Engineer: The target is an OmpA-like domain-containing protein from Gammaproteobacteria: MHHIRFKWLAASCFLFFITGCSHVPPQPPPPKQYGEFCSQARECKFLTKLHKKKVVVSFYGDAIYLNVASDQLFEGRQTALTVKSADTMEAIADFLSCYQKITIKVTGYSGAFMTDAENQAYGKQQADAVVQYLWKACVHARMIYATSHSLPAGTKDYLVIETNKLP

The starting nanobody is: EVQLVESGGGLVQPGGSLRLSCTTSTSFPFVFLMGWYRQAPGKQRELVASIVVDGSANYADSMKGRFTISRDNARNTVFLEMNNLTTEDTAVYYCNALVLLGGFDDDTYWGQGTQVTVSS

Folding the sequences together gives this model.
Amino acid sequence: MHHIRFKWLAASCFLFFITGCSHVPPQPPPPKQYGEFCSQARECKFLTKLHKKKVVVSFYGDAIYLNVASDQLFEGRQTALTVKSADTMEAIADFLSCYQKITIKVTGYSGAFMTDAENQAYGKQQADAVVQYLWKACVHARMIYATSHSLPAGTKDYLVIETNKLP
Amino acid sequence: EVQLVESGGGLVQPGGSLRLSCTTSTSFPFVFLMGWYRQAPGKQRELVASIVVDGSANYADSMKGRFTISRDNARNTVFLEMNNLTTEDTAVYYCNALVLLGGFDDDTYWGQGTQVTVSS
């Protein structure tokens, strides 16, 4: 039979789409069209690296969400990125470098304090540090900005990096 | 739209137990934080427990040891196991979810509530 190339091609596509990336979205994703600066294999490598750093990646329509616990990026209630966060932030920037014509919103979710106002201020400071890093990392974003949201007191803090594709 | 459907409320005797559940009923929620709040007649709504997508749980001080929150991320379902109930636990219990929908919608959603009544 003279279709070894067909079998080889089919097996490659099957493995990369179903088992190769180790991402687990909470819902079946829509057909995605991302990463025009990266091959599928390279994007899959970046997704695997993010998973190893406990960054949760979710795909919804044209949006991408990266969720990371604040204690991976910050120590205590400090607002400067730690030295140990460098690998995680590099992994995030590497993955985002696959995309162009995007906007990036970083939301700091905090329950570290008893009032909504304190939580929003603290969450914003964490998000600002992430925004500053991404801006310096030469990510191809038209806009990178920070916001925050208060969580119930005692809730673990999280950063959510959301991308949206521009037309 | 994101809808939350609570179940498991009802009438129970003091010392009894109930298990509440709440499921998102949309095809497209990214549910980051789920939780339970309660409101007794004439009182302000108060947090009972919340749980992050990574399984980290938080409890109001008065609930520790009696209530357990858990979630099933595959089904976007949160549970509240309530044990050793007293008449002071009588309230409407509300499910709550923080959902990320592309940045132009409200991030927080509430269920309609389920009544829990503890009486002898």

How does it sit?

Analyst: Every structure and binding outcome here is computed, not measured. With each chain numbered sequentially, binder F30 and F32 in CDR1 lie across the target's strands, F30 against target Y60 and F32 against target Y109, Y158 and V160. CDR2 holds target Y158 and the adjoining loop, while CDR3 reaches target Y65, Y109, H149 and E162.

Engineer: Is a candidate with P29T, D54P and G102V likely to gain or lose affinity?

Analyst: Likely to lose a great deal, with no reliable pose. In CDR2, D54 hydrogen-bonds to target Y158, which proline's side chain cannot do. The CDR1 and CDR3 mutations may also contribute.

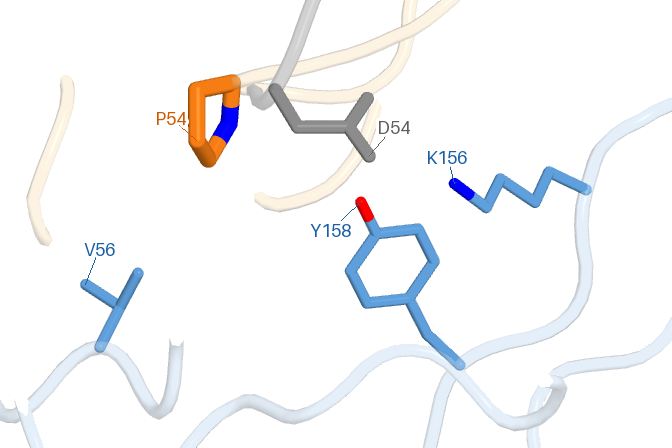
D54P overlaid on the earlier pose near target Y158, with the old side chain gray, the new orange and target residues blue. Each close-up shows one of several predicted models, with close polar atoms joined by dashes; only those that persist from model to model count as bonds in the text.

Engineer: Is the binder improved by L33Y, S50K, N58M and L98T?

Analyst: It appears not; predicted binding worsens sharply and the pose becomes uncertain. N58 in CDR2 hydrogen-bonds to target A153's backbone, and L98 in CDR3 rests against target Y109 and H149. Disturbing either could matter.

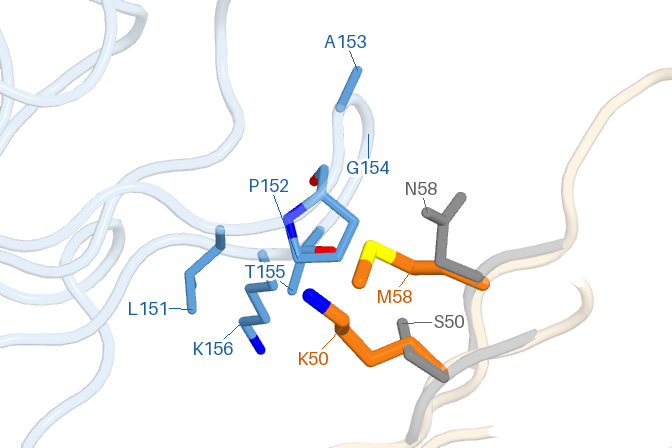
N58M and S50K overlaid on the earlier pose beside target loop L151 to K156.

Engineer: If L33D were made, would binding suffer?

Analyst: Yes, severely, in the prediction, and no dependable pose emerges. L33 in CDR1 only grazes target L151 and P152, but a charge may be costly in such nonpolar surroundings.

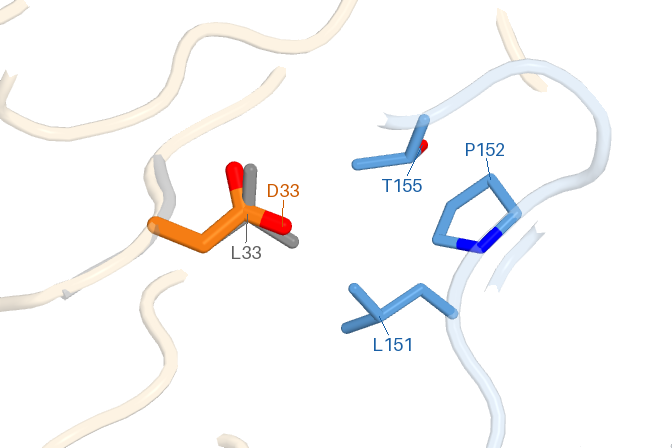
L33D overlaid on the earlier pose near target L151 and P152.

Engineer: After L101N, does binding go down?

Analyst: No, it is predicted to stay level. L101 in CDR3 merely brushes target Y65, and asparagine makes no lasting contact, so that touch seems dispensable.

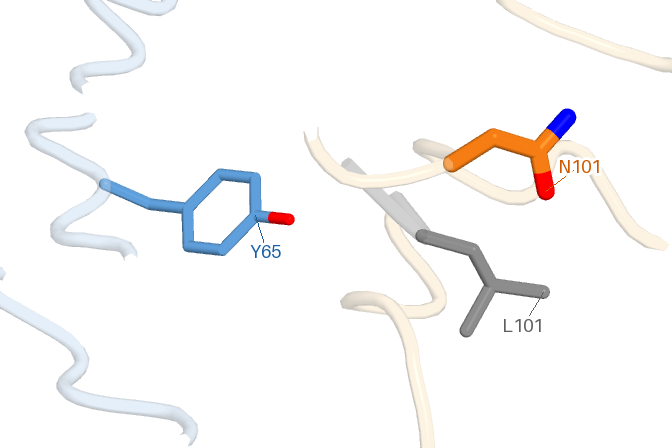
L101N near target Y65.

Engineer: Is the L101R candidate a stronger or weaker binder?

Analyst: A stronger one, as modelled, and it becomes the working design. Arginine also just brushes target Y65, so the contacts don't explain the gain.

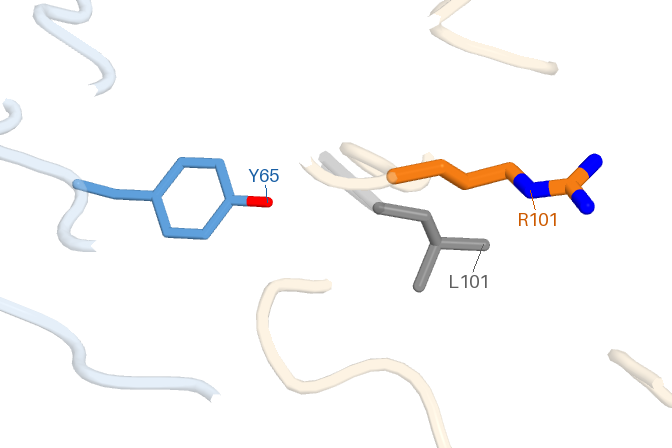
L101R near target Y65.

Engineer: Would P29F, F30Y and L100P together gain or lose affinity?

Analyst: They are expected to gain, and all carry forward. Binder Y30 keeps the working design's packing against target S58 and Y65, adds Y60 and V160, and hydrogen-bonds to target N67. Binder F29 and P100 touch only lightly, while CDR3's backbone bonding shifts from target Y65 and E162 to K105. This candidate alone cannot apportion credit.

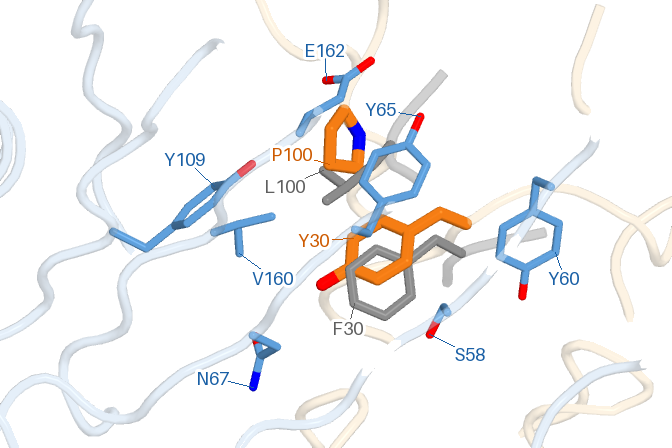
F30Y and L100P among target S58, Y60, Y65, N67 and V160.

Engineer: Do Y30N, V52G, S56D and F104Y improve it?

Analyst: Apparently not; computed binding is far worse, without a settled pose. Shrinking binder Y30 and V52 plausibly strips packing from the strands, though neither mutation is isolated.

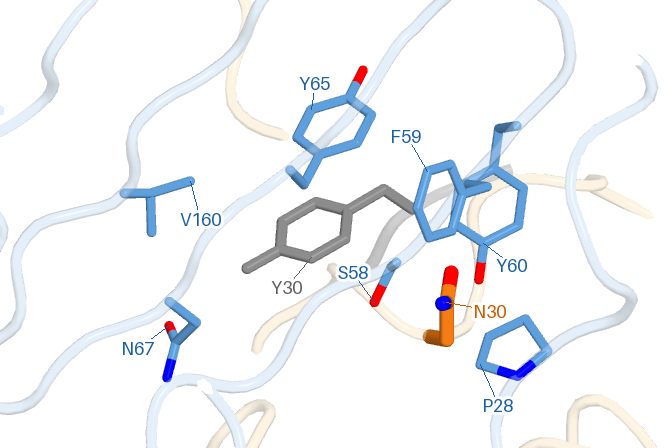
Y30N overlaid on the earlier pose near target Y60, Y65 and N67.

Engineer: Would binding suffer with Y30F, G103D and D106S?

Analyst: Yes, it is predicted to. Binder F30 loses target N67 and V160. In CDR3, D103 loses glycine's backbone bonds to target K105 and Y145, and S106 lets go of target Y109 and H149. Any of these could contribute.

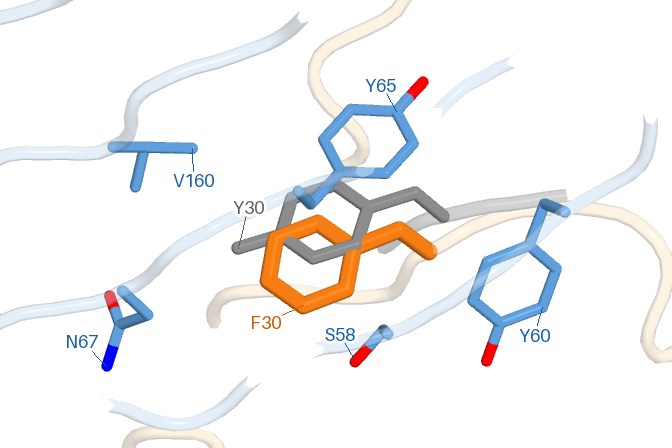
Y30F near target Y65, N67 and V160.

Engineer: Does binding drop after V52L?

Analyst: Yes, modelled binding drops steeply. This CDR2 residue still meets target Y158 and adds T155, so lost packing is no explanation. Perhaps the larger side chain crowds the target loop.

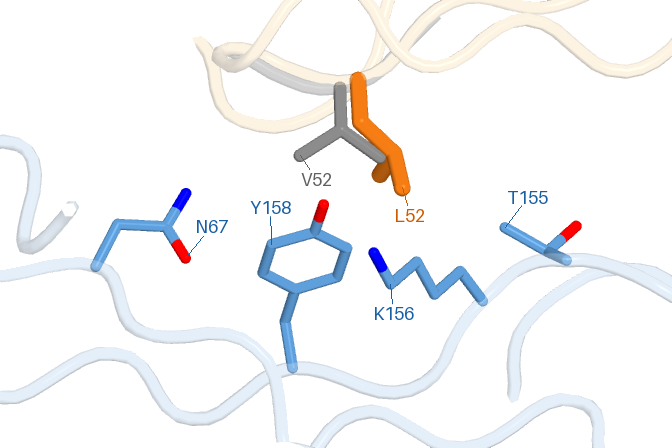
V52L beside target T155 and Y158.

Engineer: Which describes F28N better, stronger or weaker?

Analyst: Neither; predicted binding is equivalent, and the working design stays. Either side chain at this CDR1 position only skims target Y60.

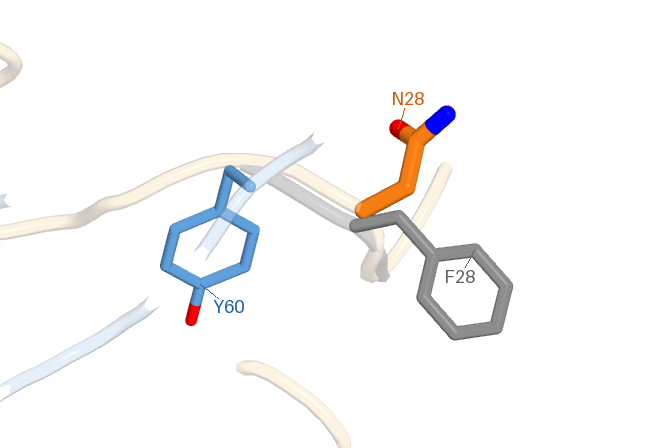
F28N near target Y60.

Engineer: Is Y30F alone likely to gain or lose affinity?

Analyst: Likely to lose. The ring retains target S58, Y60 and Y65, but loses V160 and the hydrogen bond to N67. Binder D106 also loses its bond to target Y109. The hydroxyl appears useful.

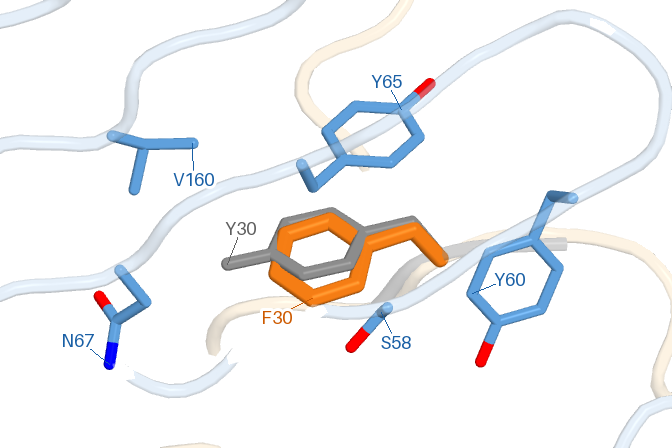
Y30F among target S58, Y60, N67 and V160.

Engineer: Is the binder improved by F28N, V52A, N58H and D107R?

Analyst: It appears so in the prediction, and this becomes the working design. Binder H58 hydrogen-bonds to target G154's backbone, where asparagine bonded to T155, and lies against both. Binder A52 still meets target Y158, while binder N28 and CDR3's R107 make little or no contact. A closer fit to the loop is plausible, but no single mutation can claim the gain.

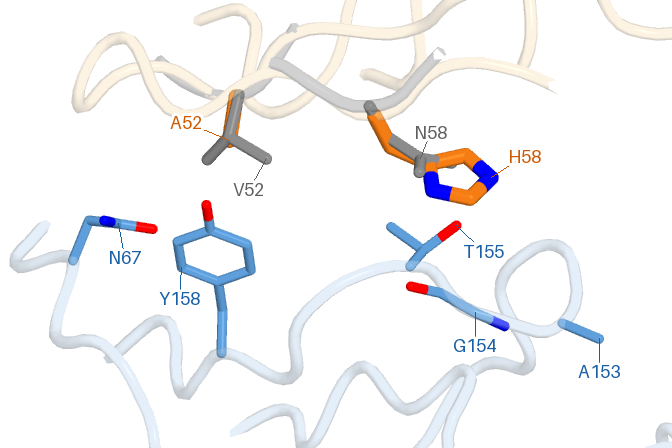
N58H and V52A beside target G154, T155 and Y158.

Engineer: If Y30F were made in this design, would binding suffer?

Analyst: Yes, computed binding suffers. Here binder Y30 has no hydrogen bond to target N67, so that bond cannot be the whole explanation. The recurring loss is contact with target V160, suggesting that tyrosine's reach matters.

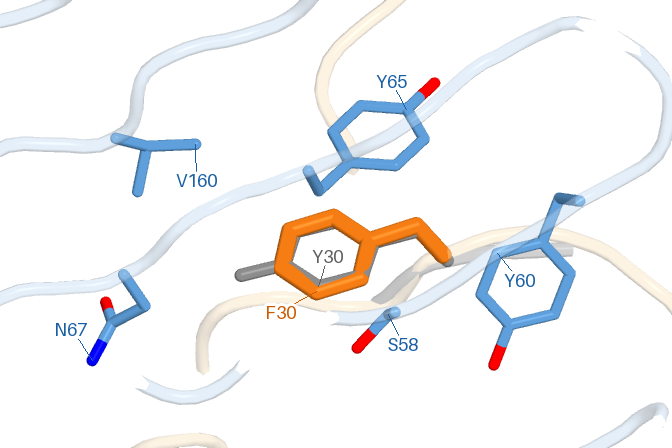
Y30F near target Y60, Y65 and V160.

Engineer: After Y30F, F32T and D106W, does binding go down?

Analyst: Yes, far down by prediction, with no trustworthy pose. Besides the hydroxyl, this removes binder F32's ring and the D106 carboxylate, which forms a salt bridge with target K105 and hydrogen-bonds to target Y109. The losses may compound.

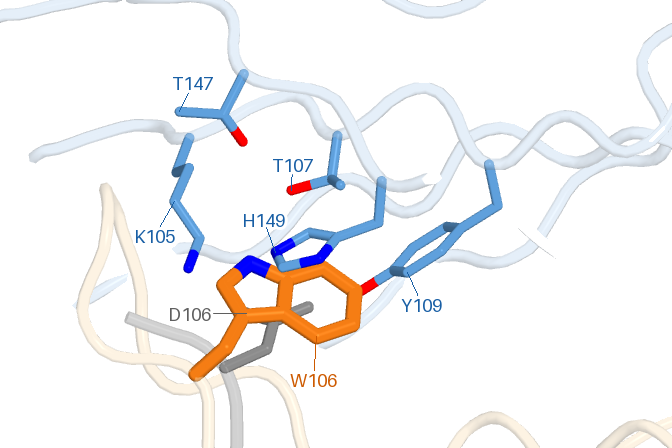
D106W overlaid on the earlier pose near target K105, Y109 and H149.

Engineer: Is a candidate with F29A, F32W, R101W and D106N stronger or weaker?

Analyst: Much weaker as modelled, and its placement is unresolved. Neutral asparagine cannot keep the salt bridge to target K105, and tryptophan may be too bulky for binder F32's site, but the causes are not separable.

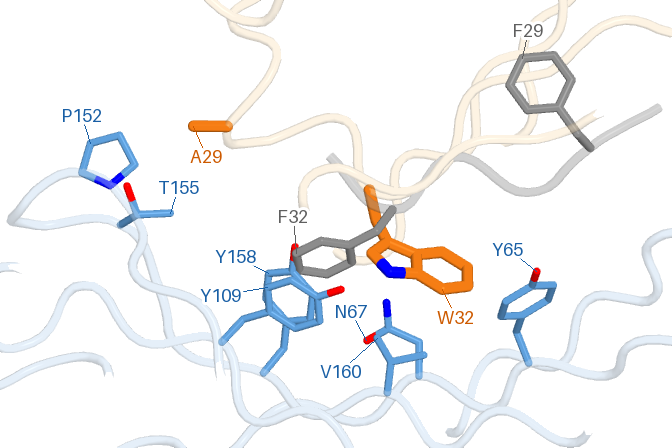
F32W and F29A with target Y65, Y109, Y158 and V160.

Engineer: Should N28D gain or lose affinity?

Analyst: It is expected to lose heavily, with no convincing pose. Binder N28 hardly reaches target Y60, so contacts don't explain it. Since phenylalanine and asparagine are both tolerated, the negative charge may be responsible.

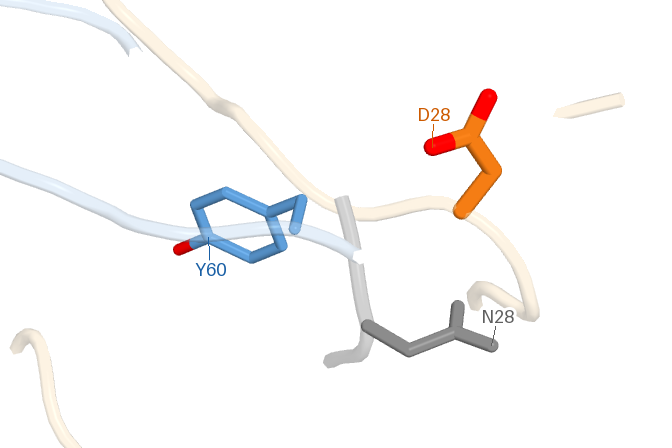
N28D overlaid on the earlier pose near target Y60.

Engineer: Does G103F improve the binder?

Analyst: It appears so; predicted binding rises, and the mutation is kept. This CDR3 position trades backbone bonds to target K105 and Y145 for packing against target T103, and binder G102 replaces R101 in bonding to target K105. The ring probably covers surface that glycine cannot.

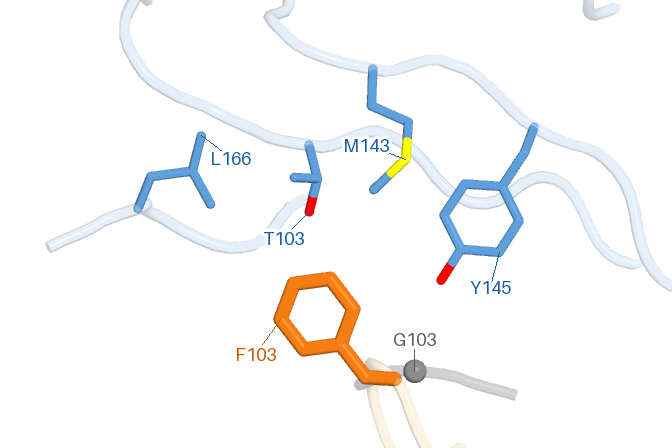
G103F near target T103 and Y145.

Engineer: Which design is best overall?

Analyst: The one carrying F28N, P29F, F30Y, V52A, N58H, L100P, L101R, G103F and D107R. It is predicted to bind far better than the start, with a confidently modelled interface: EVQLVESGGGLVQPGGSLRLSCTTSTSNFYVFLMGWYRQAPGKQRELVASIAVDGSAHYADSMKGRFTISRDNARNTVFLEMNNLTTEDTAVYYCNALVPRGFFDDRTYWGQGTQVTVSS

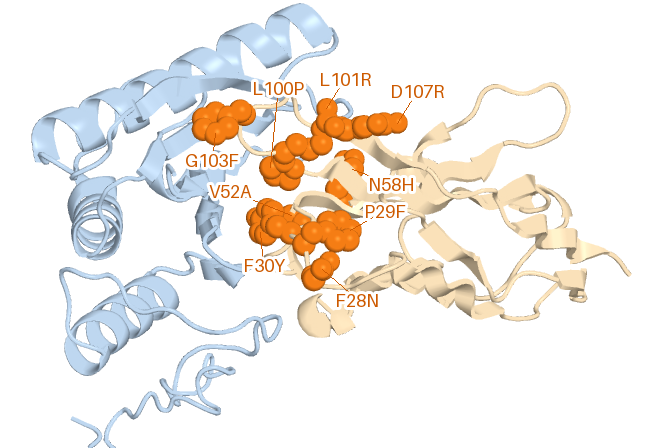
The final complex, with target pale blue, binder pale orange and mutated side chains as orange spheres.

Engineer: What does this target want from a binder?

Analyst: The predictions favor aromatic cover on its strands: binder Y30 across target S58, Y60, Y65 and V160, binder F32 on target Y109, Y158 and V160, and binder F103 on target T103. Binder L98 adds nonpolar packing against target Y109 and H149.

Around these, they favor polar anchors: binder D106 for target K105 and Y109, binder D54 for target Y158, and CDR3 backbone bonds to target K105. Near the target loop, they favor a small residue at binder 52 together with a hydrogen-bonding one, such as histidine, at 58.

They argue against phenylalanine at binder 30, leucine at 52, and aspartate at 28 or 33, even though those last positions scarcely touch the target.